# A nanobody against the histidine kinase SLN1

The surface that this nanobody covered on the yeast histidine protein kinase SLN1 comprised a helix bearing charged and hydrophobic side chains, a neighbouring loop and strand, and part of a second helix. All structures and effects on binding described here came from computational prediction, not laboratory measurement.

Target sequence: GPGDISHLRVLVAEDNLVNQEVISRMLKQEGITNLTMACNGAKAIDFVKESIENNENFDLIFMDVQMPEVDGLKATKMIRKNLQYNKPIIALTAFADESNVKECLNSGMSGFITKPISKTNIKKVLVEFLSN

Starting nanobody: QVQLVESGGGLVQPGGSLRLSCVDSRSVSSSYEKNWYRQAPGKERELVAALTKGGSTSYADSVKGRFTISRDNAKNTVYLQMRDLKPEDTAVYYCNLINFELGAFAPWGQGTQVTVSS

Here is the predicted structure of the unmutated complex.
């Protein structure tokens, strides 16, 4: 598996409570113990801003693309541009056709996972984006 | 993480040609879809050309017939051949790569400046 990731700070933005529980459990099974859950895009932006102000930056963000009001693409653009956050942001998306994937890329995402989320996909992301 | 280095930009007169190159420093580009984007001052970054893993190409309407995307997998390089350049082509040009199996994007590089001016 990945190197020692227990100390890493992870943010998940997901508006569906069941999906929040699923991804939280999978991350904990992989050894993540410092997990923050945002229920929408606006809260995700707020948490990133607070983390930077407190010098407690997140090491990885999982960002659901389809959220009401402030969707994941808009949230990512604001986090990249307005907050200068430069660590990985991984899209959680129901749609992985080329057009949607390219929108994720252009918004500032580092990668994507197609829903439904699996333990295999979570593990691949942790290996690709957090281990050296 | 894939790291990208763009080059080949410069100052050119209208009607001129340039060939941009993008080298993948970690030699994984053969498995990725390859894209060129550009960003003019004060504008959003826009897709210019794409080359799928299977070799299909697509282009923005503004550059069709003038720009050609190609690759050399042995050199881990993607090219953008630009002909009949116009002042509106002035921008910083970026390549990017998508691995659809891994769900991974290459980090954005520094880009290469293209300036079309008389």
């Amino acid at each position: 598996g990945p190197g020692d990731i227990s100390h890493l700070r992870v943010l998940v933005a997901e508006d569906n409570l069941v999906n929040q529980e699923v991804i939280s459990r999978m991350l904990k099974q992989e050894g993540i113990t410092n997990l923050t859950m945002a229920c929408n895009g606006a809260k995700a932006i707020d948490f990133v801003k607070e983390s930077i102000e407190n010098n407690e930056n997140f090491d990885l963000i999982f960002m659901d693309v389809q959220m009401p009001e402030v969707d994941g693409l808009k949230a990512t653009k604001m986090i990249r541009k307005n907050l200068q956050y430069n660590k990985p942001i991984i899209a959680l998306t129901a749609f992985a056709d080329e057009s949607n994937v390219k929108e994720c890329l252009n918004s500032g995402m580092s990668g994507f996972i197609t829903k439904p989320i699996s333990k295999t996909n979570i593990k691949k992301v942790l290996v690709e984006f957090l281990s050296n | 993480q894939v790291q990208l280095v763009e080059s080949g930009g410069g100052l050119v007169q209208p009607g001129g040609s340039l060939r941009l190159s993008c080298v993948d420093s970690r030699s994984v580009s053969s498995s990725y879809e390859k894209n060129w984007y550009r960003q003019a001052p004060g504008k959003e970054r826009e897709l210019v050309a794409a080359l799928t893993k299977g070799g299909s190409t697509s282009y923005a309407d503004s550059v069709k017939g003038r720009f050609t995307i190609s690759r050399d997998n042995a050199k881990n390089t993607v090219y953008l051949q630009m002909r009949d350049l116009k002042p509106e082509d002035t921008a910083v040009y970026y390549c990017n790569l998508i691995n659809f199996e891994l769900g991974a994007f290459a980090p954005w590089g520094q880009g290469t400046q293209v300036t079309v001016s008389s």

Numbering is sequential along each chain and follows no antibody scheme. SLN1 residues are marked "target", and all others belong to the nanobody. Each mutant was built from, and compared with, the best design so far, called the current lead.

## 1. Positions 50, 100 and 104

Ala50 to Trp in CDR2, with Phe100 to Trp and Ala104 to Lys in CDR3, was predicted to be beneficial. Where alanine had only grazed the surface, Trp50 hydrogen-bonded to target Glu98 and rested on target Lys102. Trp100 kept its predecessor's contacts with target Glu98 and Val101 and also reached target Phe112. Lys104 replaced glancing contacts with a salt bridge to target Glu128, a hydrogen bond to its backbone and packing on target Phe129. Any of these could have helped, and all three mutations entered the current lead.

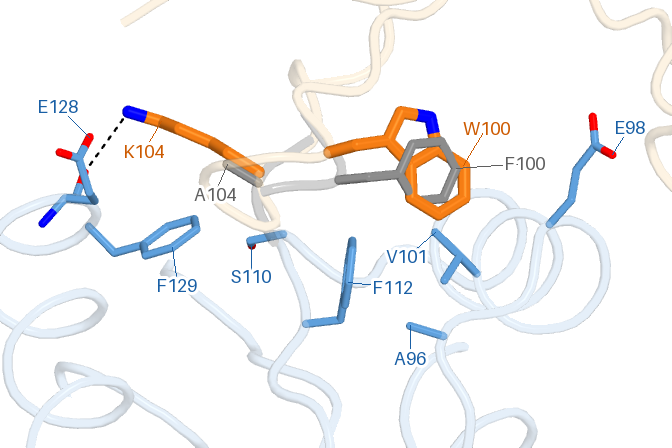
Phe100 to Trp and Ala104 to Lys near target Glu98, Val101, Phe112 and Glu128, with old side chains gray, new ones orange and target residues blue. Throughout, dashed lines are the polar contacts of just the one model drawn; the discussion ignores those that don't recur across predictions.

## 2. Positions 98, 101 and 105

Three CDR3 mutations, Ile98 to Arg, Glu101 to Asp and Phe105 to Tyr, were predicted to be severely damaging. No reliable complex emerged. Ile98 had lain against target Lys102 and Leu105, where arginine might be repelled, while Phe105 had occupied a largely nonpolar patch spanning target Val101, Cys104, Leu105 and Met109 through Phe112. Glu101 had only brushed target Lys124.

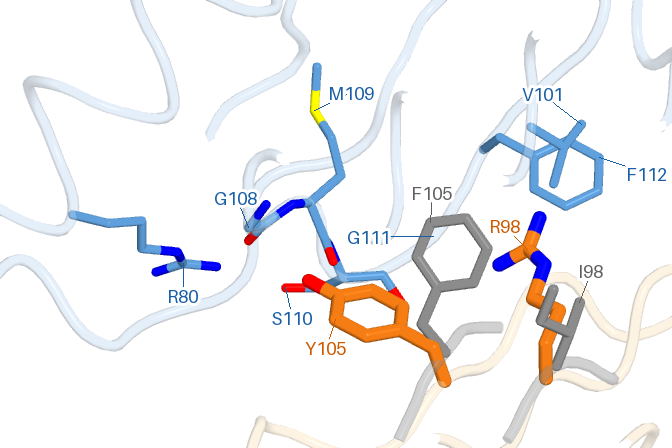
Phe105 to Tyr and Ile98 to Arg, overlaid on the lead's pose near target Val101, Met109 and Phe112.

## 3. Position 53

Lys53 to Val in CDR2 was predicted to be neutral. Neither side chain made a lasting contact with the target, which probably explained the indifference. The current lead kept lysine.

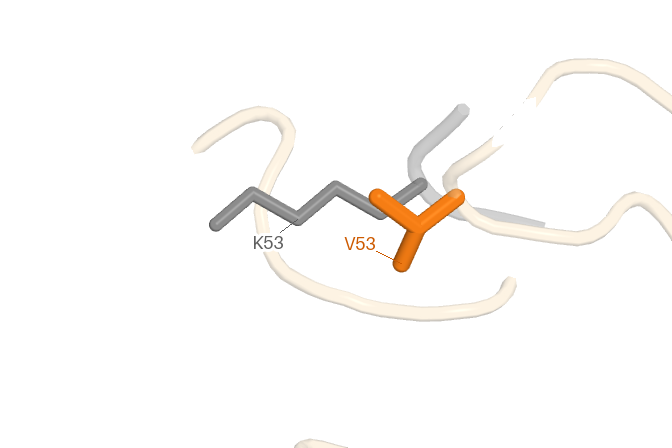
Lys53 to Val, with no target residue close enough to draw.

## 4. Positions 33 and 96

Glu33 to Ser in CDR1 and Asn96 to Arg in CDR3 were together predicted to diminish binding. Serine removed a like-charge approach to target Glu98 but also sacrificed a salt bridge to target Lys102. Arg96 contacted target Leu105, as asparagine had. Framework Arg45 lost hydrogen bonds to target Asn106, while Tyr37 gained one. The missing salt bridge was one plausible cost.

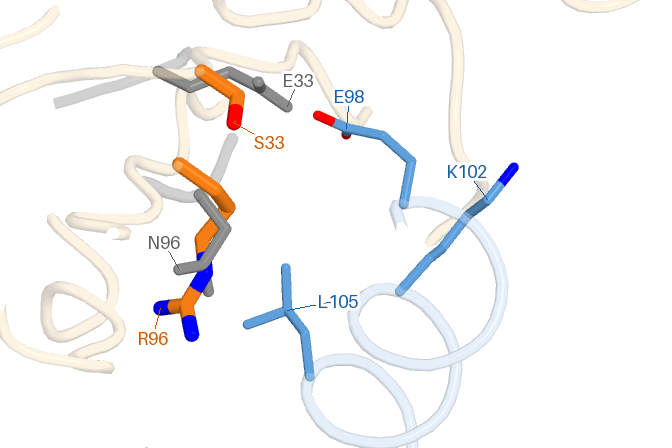
Glu33 to Ser and Asn96 to Arg beside target Glu98, Lys102 and Leu105.

## 5. Positions 100 and 104

In CDR3, Trp100 to Leu with Lys104 to Ile was predicted to be strongly deleterious. Leucine retained target Val101 and Phe112 but no longer reached target Glu98. Isoleucine lay against target Glu128 and Phe129 but could form neither lysine's salt bridge nor its hydrogen bond. Nonpolar contact alone was apparently insufficient across this pair.

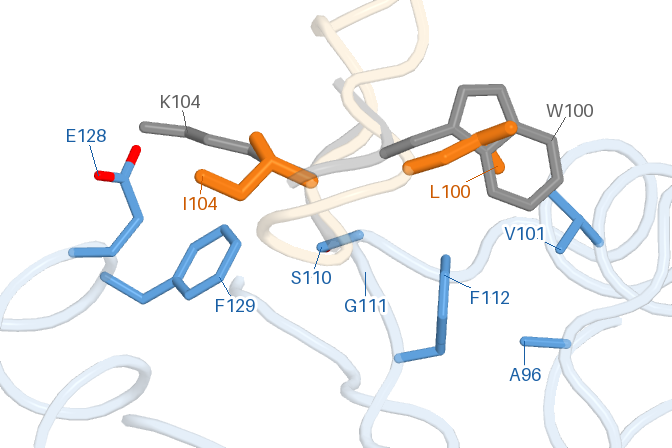
Lys104 to Ile and Trp100 to Leu near target Val101, Phe112, Glu128 and Phe129.

## 6. Positions 33 and 105

Combining Glu33 to Gln with Phe105 to Tyr was predicted to diminish binding sharply. The model could not place this mutant with confidence. Glutamine lacked the charge that had paired with target Lys102, and tyrosine added a hydroxyl to a ring seated among nonpolar groups. Either could have been responsible.

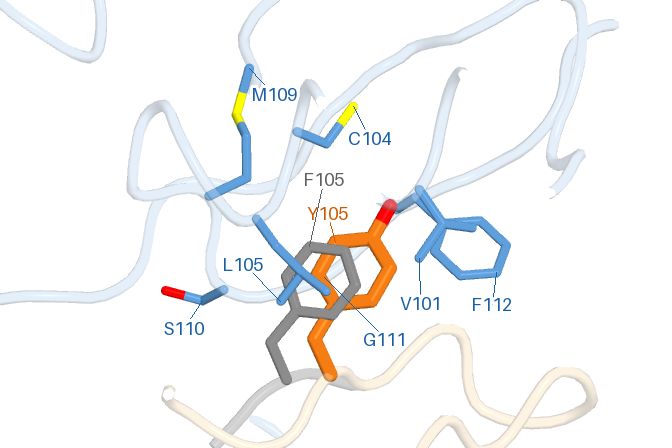
Phe105 to Tyr among target Val101, Cys104, Leu105 and Phe112.

## 7. Positions 35, 102 and 105

Asn35 to Asp in CDR1, with Leu102 to Gly and Phe105 to Trp in CDR3, was predicted to be highly damaging. Asp35 turned a faint contact with target Lys102 into a salt bridge, while Gly102 gave up leucine's packing on target Glu128. Trp105 covered the same patch as phenylalanine, but its hydrogen bond went to the backbone of target Met109 instead of target Ser110. Tyr37, Arg45 and Trp50 also lost contacts, suggesting a disturbed fit.

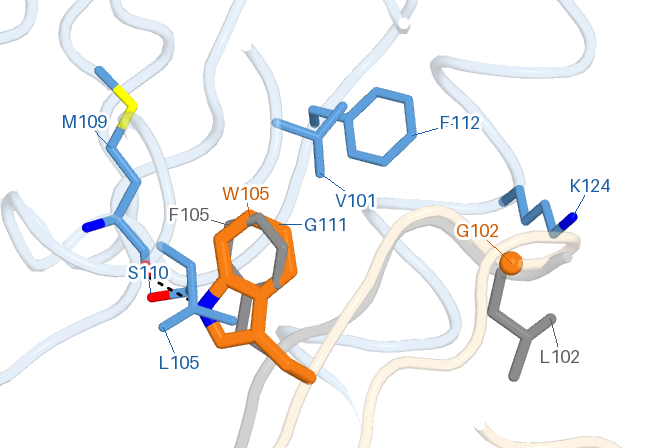
Phe105 to Trp and Leu102 to Gly near target Met109, Ser110, Phe112 and Lys124.

## 8. Positions 35, 103 and 105

The mutant carrying Asn35 to Val, Gly103 to Tyr and Phe105 to Pro was predicted to be severely deleterious. Its placement was uncertain. Asn35 had been peripheral, but CDR3 residues Gly103 and Phe105 had formed backbone-to-backbone hydrogen bonds with target Phe112 and Ser110, respectively. Proline has no amide hydrogen and tyrosine is less flexible than glycine, so this pairing may have been disrupted.

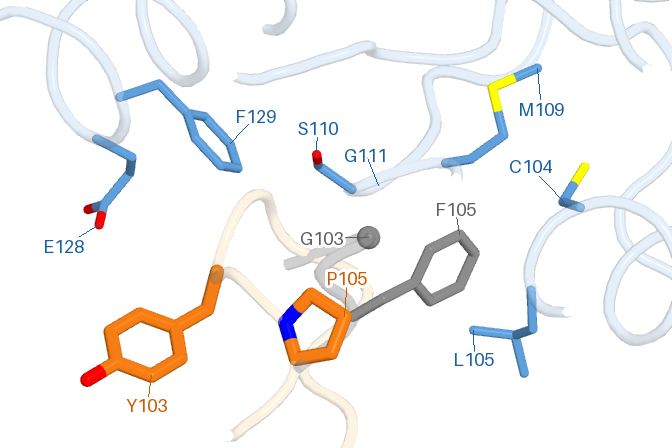
Phe105 to Pro and Gly103 to Tyr near target Leu105, Ser110 and Gly111.

## 9. Positions 53 and 97

Lys53 to Val, this time with Leu97 to Gly in CDR3, was predicted to boost binding. Position 53 remained out of contact. Unlike leucine, Gly97 lightly touched target Leu105, and neighbouring Ile98 gained packing on target Val101. Since Val53 alone had been neutral, glycine was the likelier cause, perhaps by letting the loop settle. Both mutations joined the current lead.

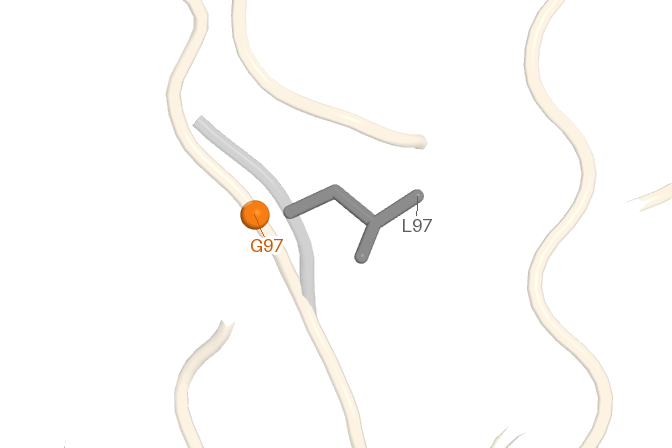
Leu97 to Gly, with no target residue near enough to show.

## 10. Position 96

Asn96 to Thr in CDR3 was predicted to be advantageous. Both residues rested on target Leu105, though threonine's methyl group may have suited leucine better. Elsewhere, Trp50 recovered its hydrogen bond to target Glu98 and Lys104 packed against target Glu128, while Glu101 lost a backbone hydrogen bond to target Lys124. This mutant became the current lead.

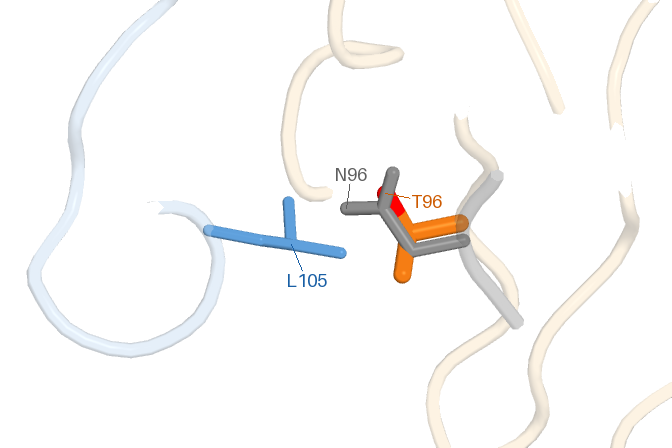
Asn96 to Thr beside target Leu105.

## 11. Positions 35, 97 and 104

Asn35 to Arg, Gly97 to His and Lys104 to Glu were jointly predicted to diminish binding greatly. No trustworthy arrangement was found. Glu104 would have turned the salt bridge with target Glu128 into a repulsion, Arg35 would have brought positive charge near target Lys102, and histidine restored bulk at position 97. Their effects could not be separated.

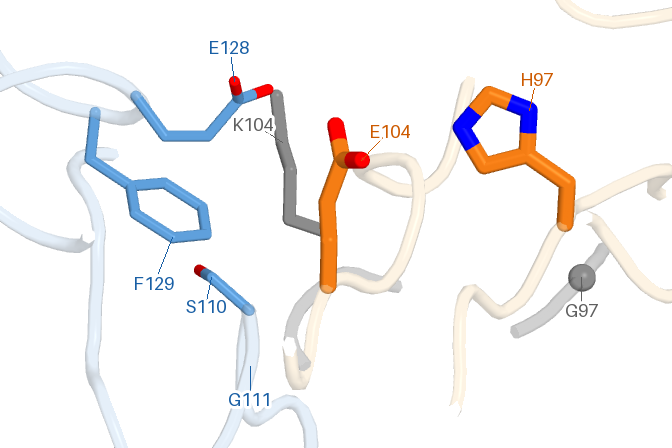
Lys104 to Glu and Gly97 to His, shown with target Glu128 and Phe129.

## 12. Positions 96, 102 and 105

The CDR3 combination of Thr96 to Val, Leu102 to Ser and Phe105 to Lys was predicted to be very damaging. The model settled on no dependable pose. Thr96 had lain on target Leu105, and Leu102 had by now only skimmed target Lys124 and Glu128. Putting charged lysine into the nonpolar site of Phe105 seemed the likeliest problem.

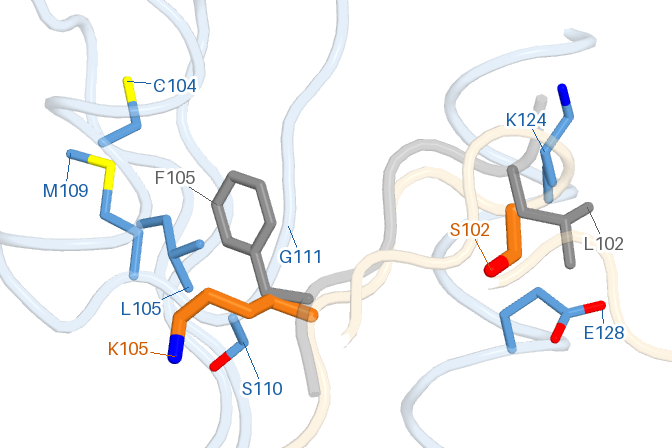
Phe105 to Lys and Leu102 to Ser, superimposed on the lead's pose near target Leu105, Met109 and Glu128.

## 13. Positions 50 and 56

Trp50 to Ala with Ser56 to Arg, both in CDR2, was predicted to be tolerated, with no clear gain or loss. Alanine gave up the hydrogen bond to target Glu98, but Arg56 formed a salt bridge to that residue, where serine had made no stable contact. One interaction may have compensated for the other. The current lead was retained.

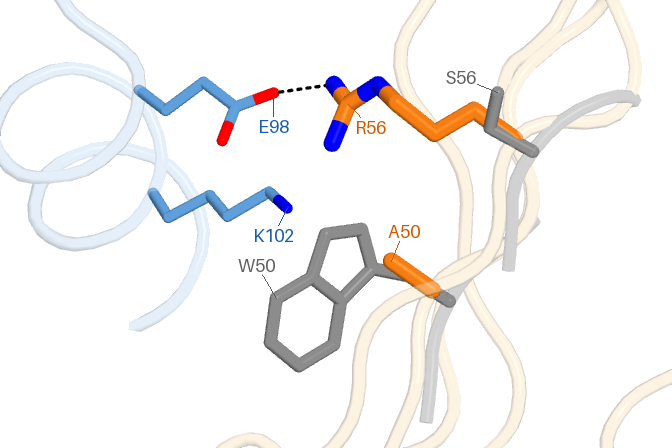
Trp50 to Ala and Ser56 to Arg near target Glu98 and Lys102.

## 14. Positions 50, 96 and 104

Three reversions, Trp50 to Ala, Thr96 to Asn and Lys104 to Ala, were predicted to be deleterious. The hydrogen bond to target Glu98 and the salt bridge to target Glu128 disappeared, while Asn96 still touched target Leu105. A new hydrogen bond from Asn35 to target Lys102 apparently did not make up the difference.

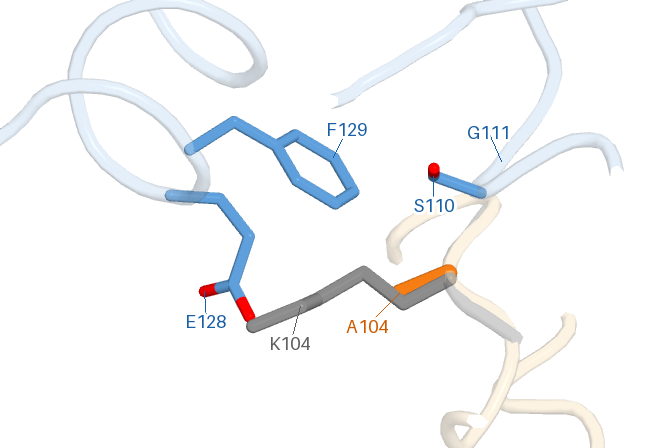
Lys104 to Ala beside target Glu128 and Phe129.

## 15. Position 105

On its own, Phe105 to Val was predicted to diminish binding drastically. Valine kept the backbone hydrogen bond to target Ser110 and packed on that residue and target Leu105, but lost target Val101, Cys104, Met109, Gly111 and Phe112. This single mutation indicated that backbone pairing could not substitute for the ring's broad coverage.

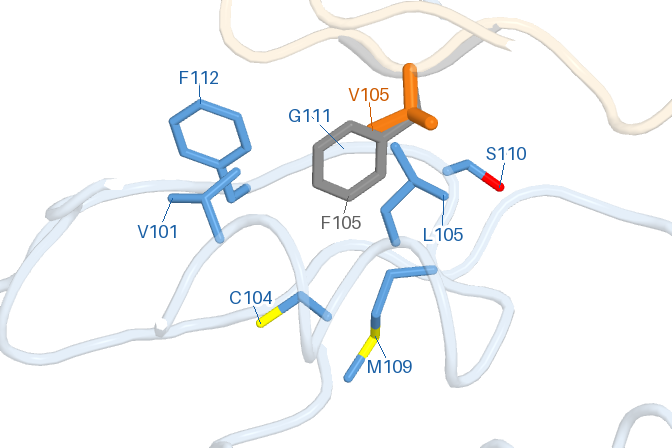
Phe105 to Val among target Val101, Cys104, Leu105, Ser110 and Phe112.

## 16. Positions 96, 97 and 105

Within CDR3, Thr96 to Gly, Gly97 to Val and Phe105 to Leu were predicted to be strongly damaging. The complex could not be modelled reliably. Glycine removed a side chain from target Leu105, valine stiffened position 97, and leucine, though hydrophobic, may have filled the ring's site poorly.

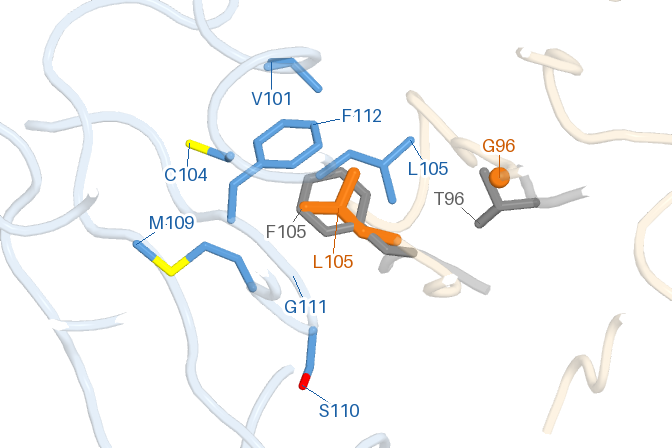
Phe105 to Leu and Thr96 to Gly near target Val101, Leu105 and Phe112.

## 17. Positions 103 and 105

Gly103 to Tyr with Phe105 to Val was predicted to be highly deleterious. No credible binding mode was obtained. Val105 alone had already been very costly, so the effect of replacing Gly103, the backbone partner of target Phe112, remained unresolved.

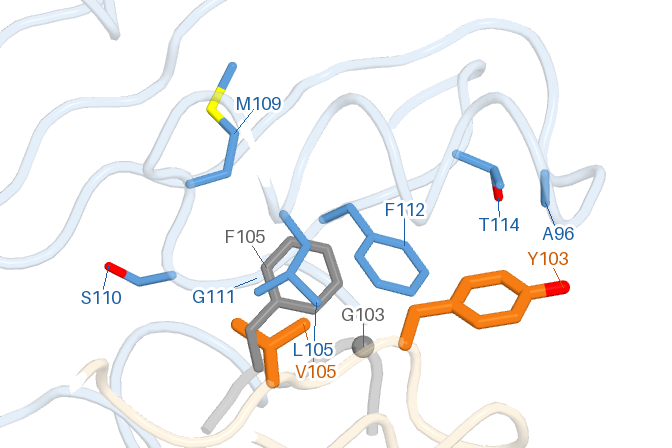
Phe105 to Val and Gly103 to Tyr near target Leu105, Ser110 and Phe112.

## What the target wanted from a binder

Mutant 10 was the best design overall, carrying Trp50, Val53, Thr96, Gly97, Trp100 and Lys104. Its interface was modelled with confidence, and it was predicted to bind far better than the starting nanobody.

Final sequence: QVQLVESGGGLVQPGGSLRLSCVDSRSVSSSYEKNWYRQAPGKERELVAWLTVGGSTSYADSVKGRFTISRDNAKNTVYLQMRDLKPEDTAVYYCTGINWELGKFAPWGQGTQVTVSS

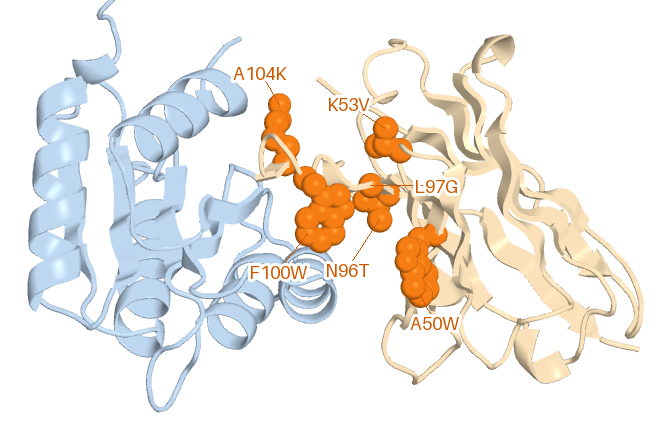
The final complex, with the target pale blue, the nanobody pale orange and side chains that differ from the start as orange spheres.

The predictions favored a hydrophobic centre. Phe105 lay between the target's helix and strand, Ile98 and Trp100 covered target Val101, and Thr96 joined framework Tyr37 and Trp108 around target Leu105. Gly103 and Phe105 paired with the target's backbone, Arg45 hydrogen-bonded to target Asn106, and glycine seemed to suit position 97.

Around this centre, the predictions favored complementary polar groups: Glu33 for target Lys102, Lys104 for target Glu128, and either Trp50 or Arg56 for target Glu98. These preferences rested on combined mutations and were less certain than the support for Thr96 and Phe105.

The clearest thing to avoid was replacing Phe105, since every mutant that did so was predicted to bind far worse, although only valine was tested alone. Mutants that removed the charge at position 33 or 104, or reversed it at 104, were also disfavored.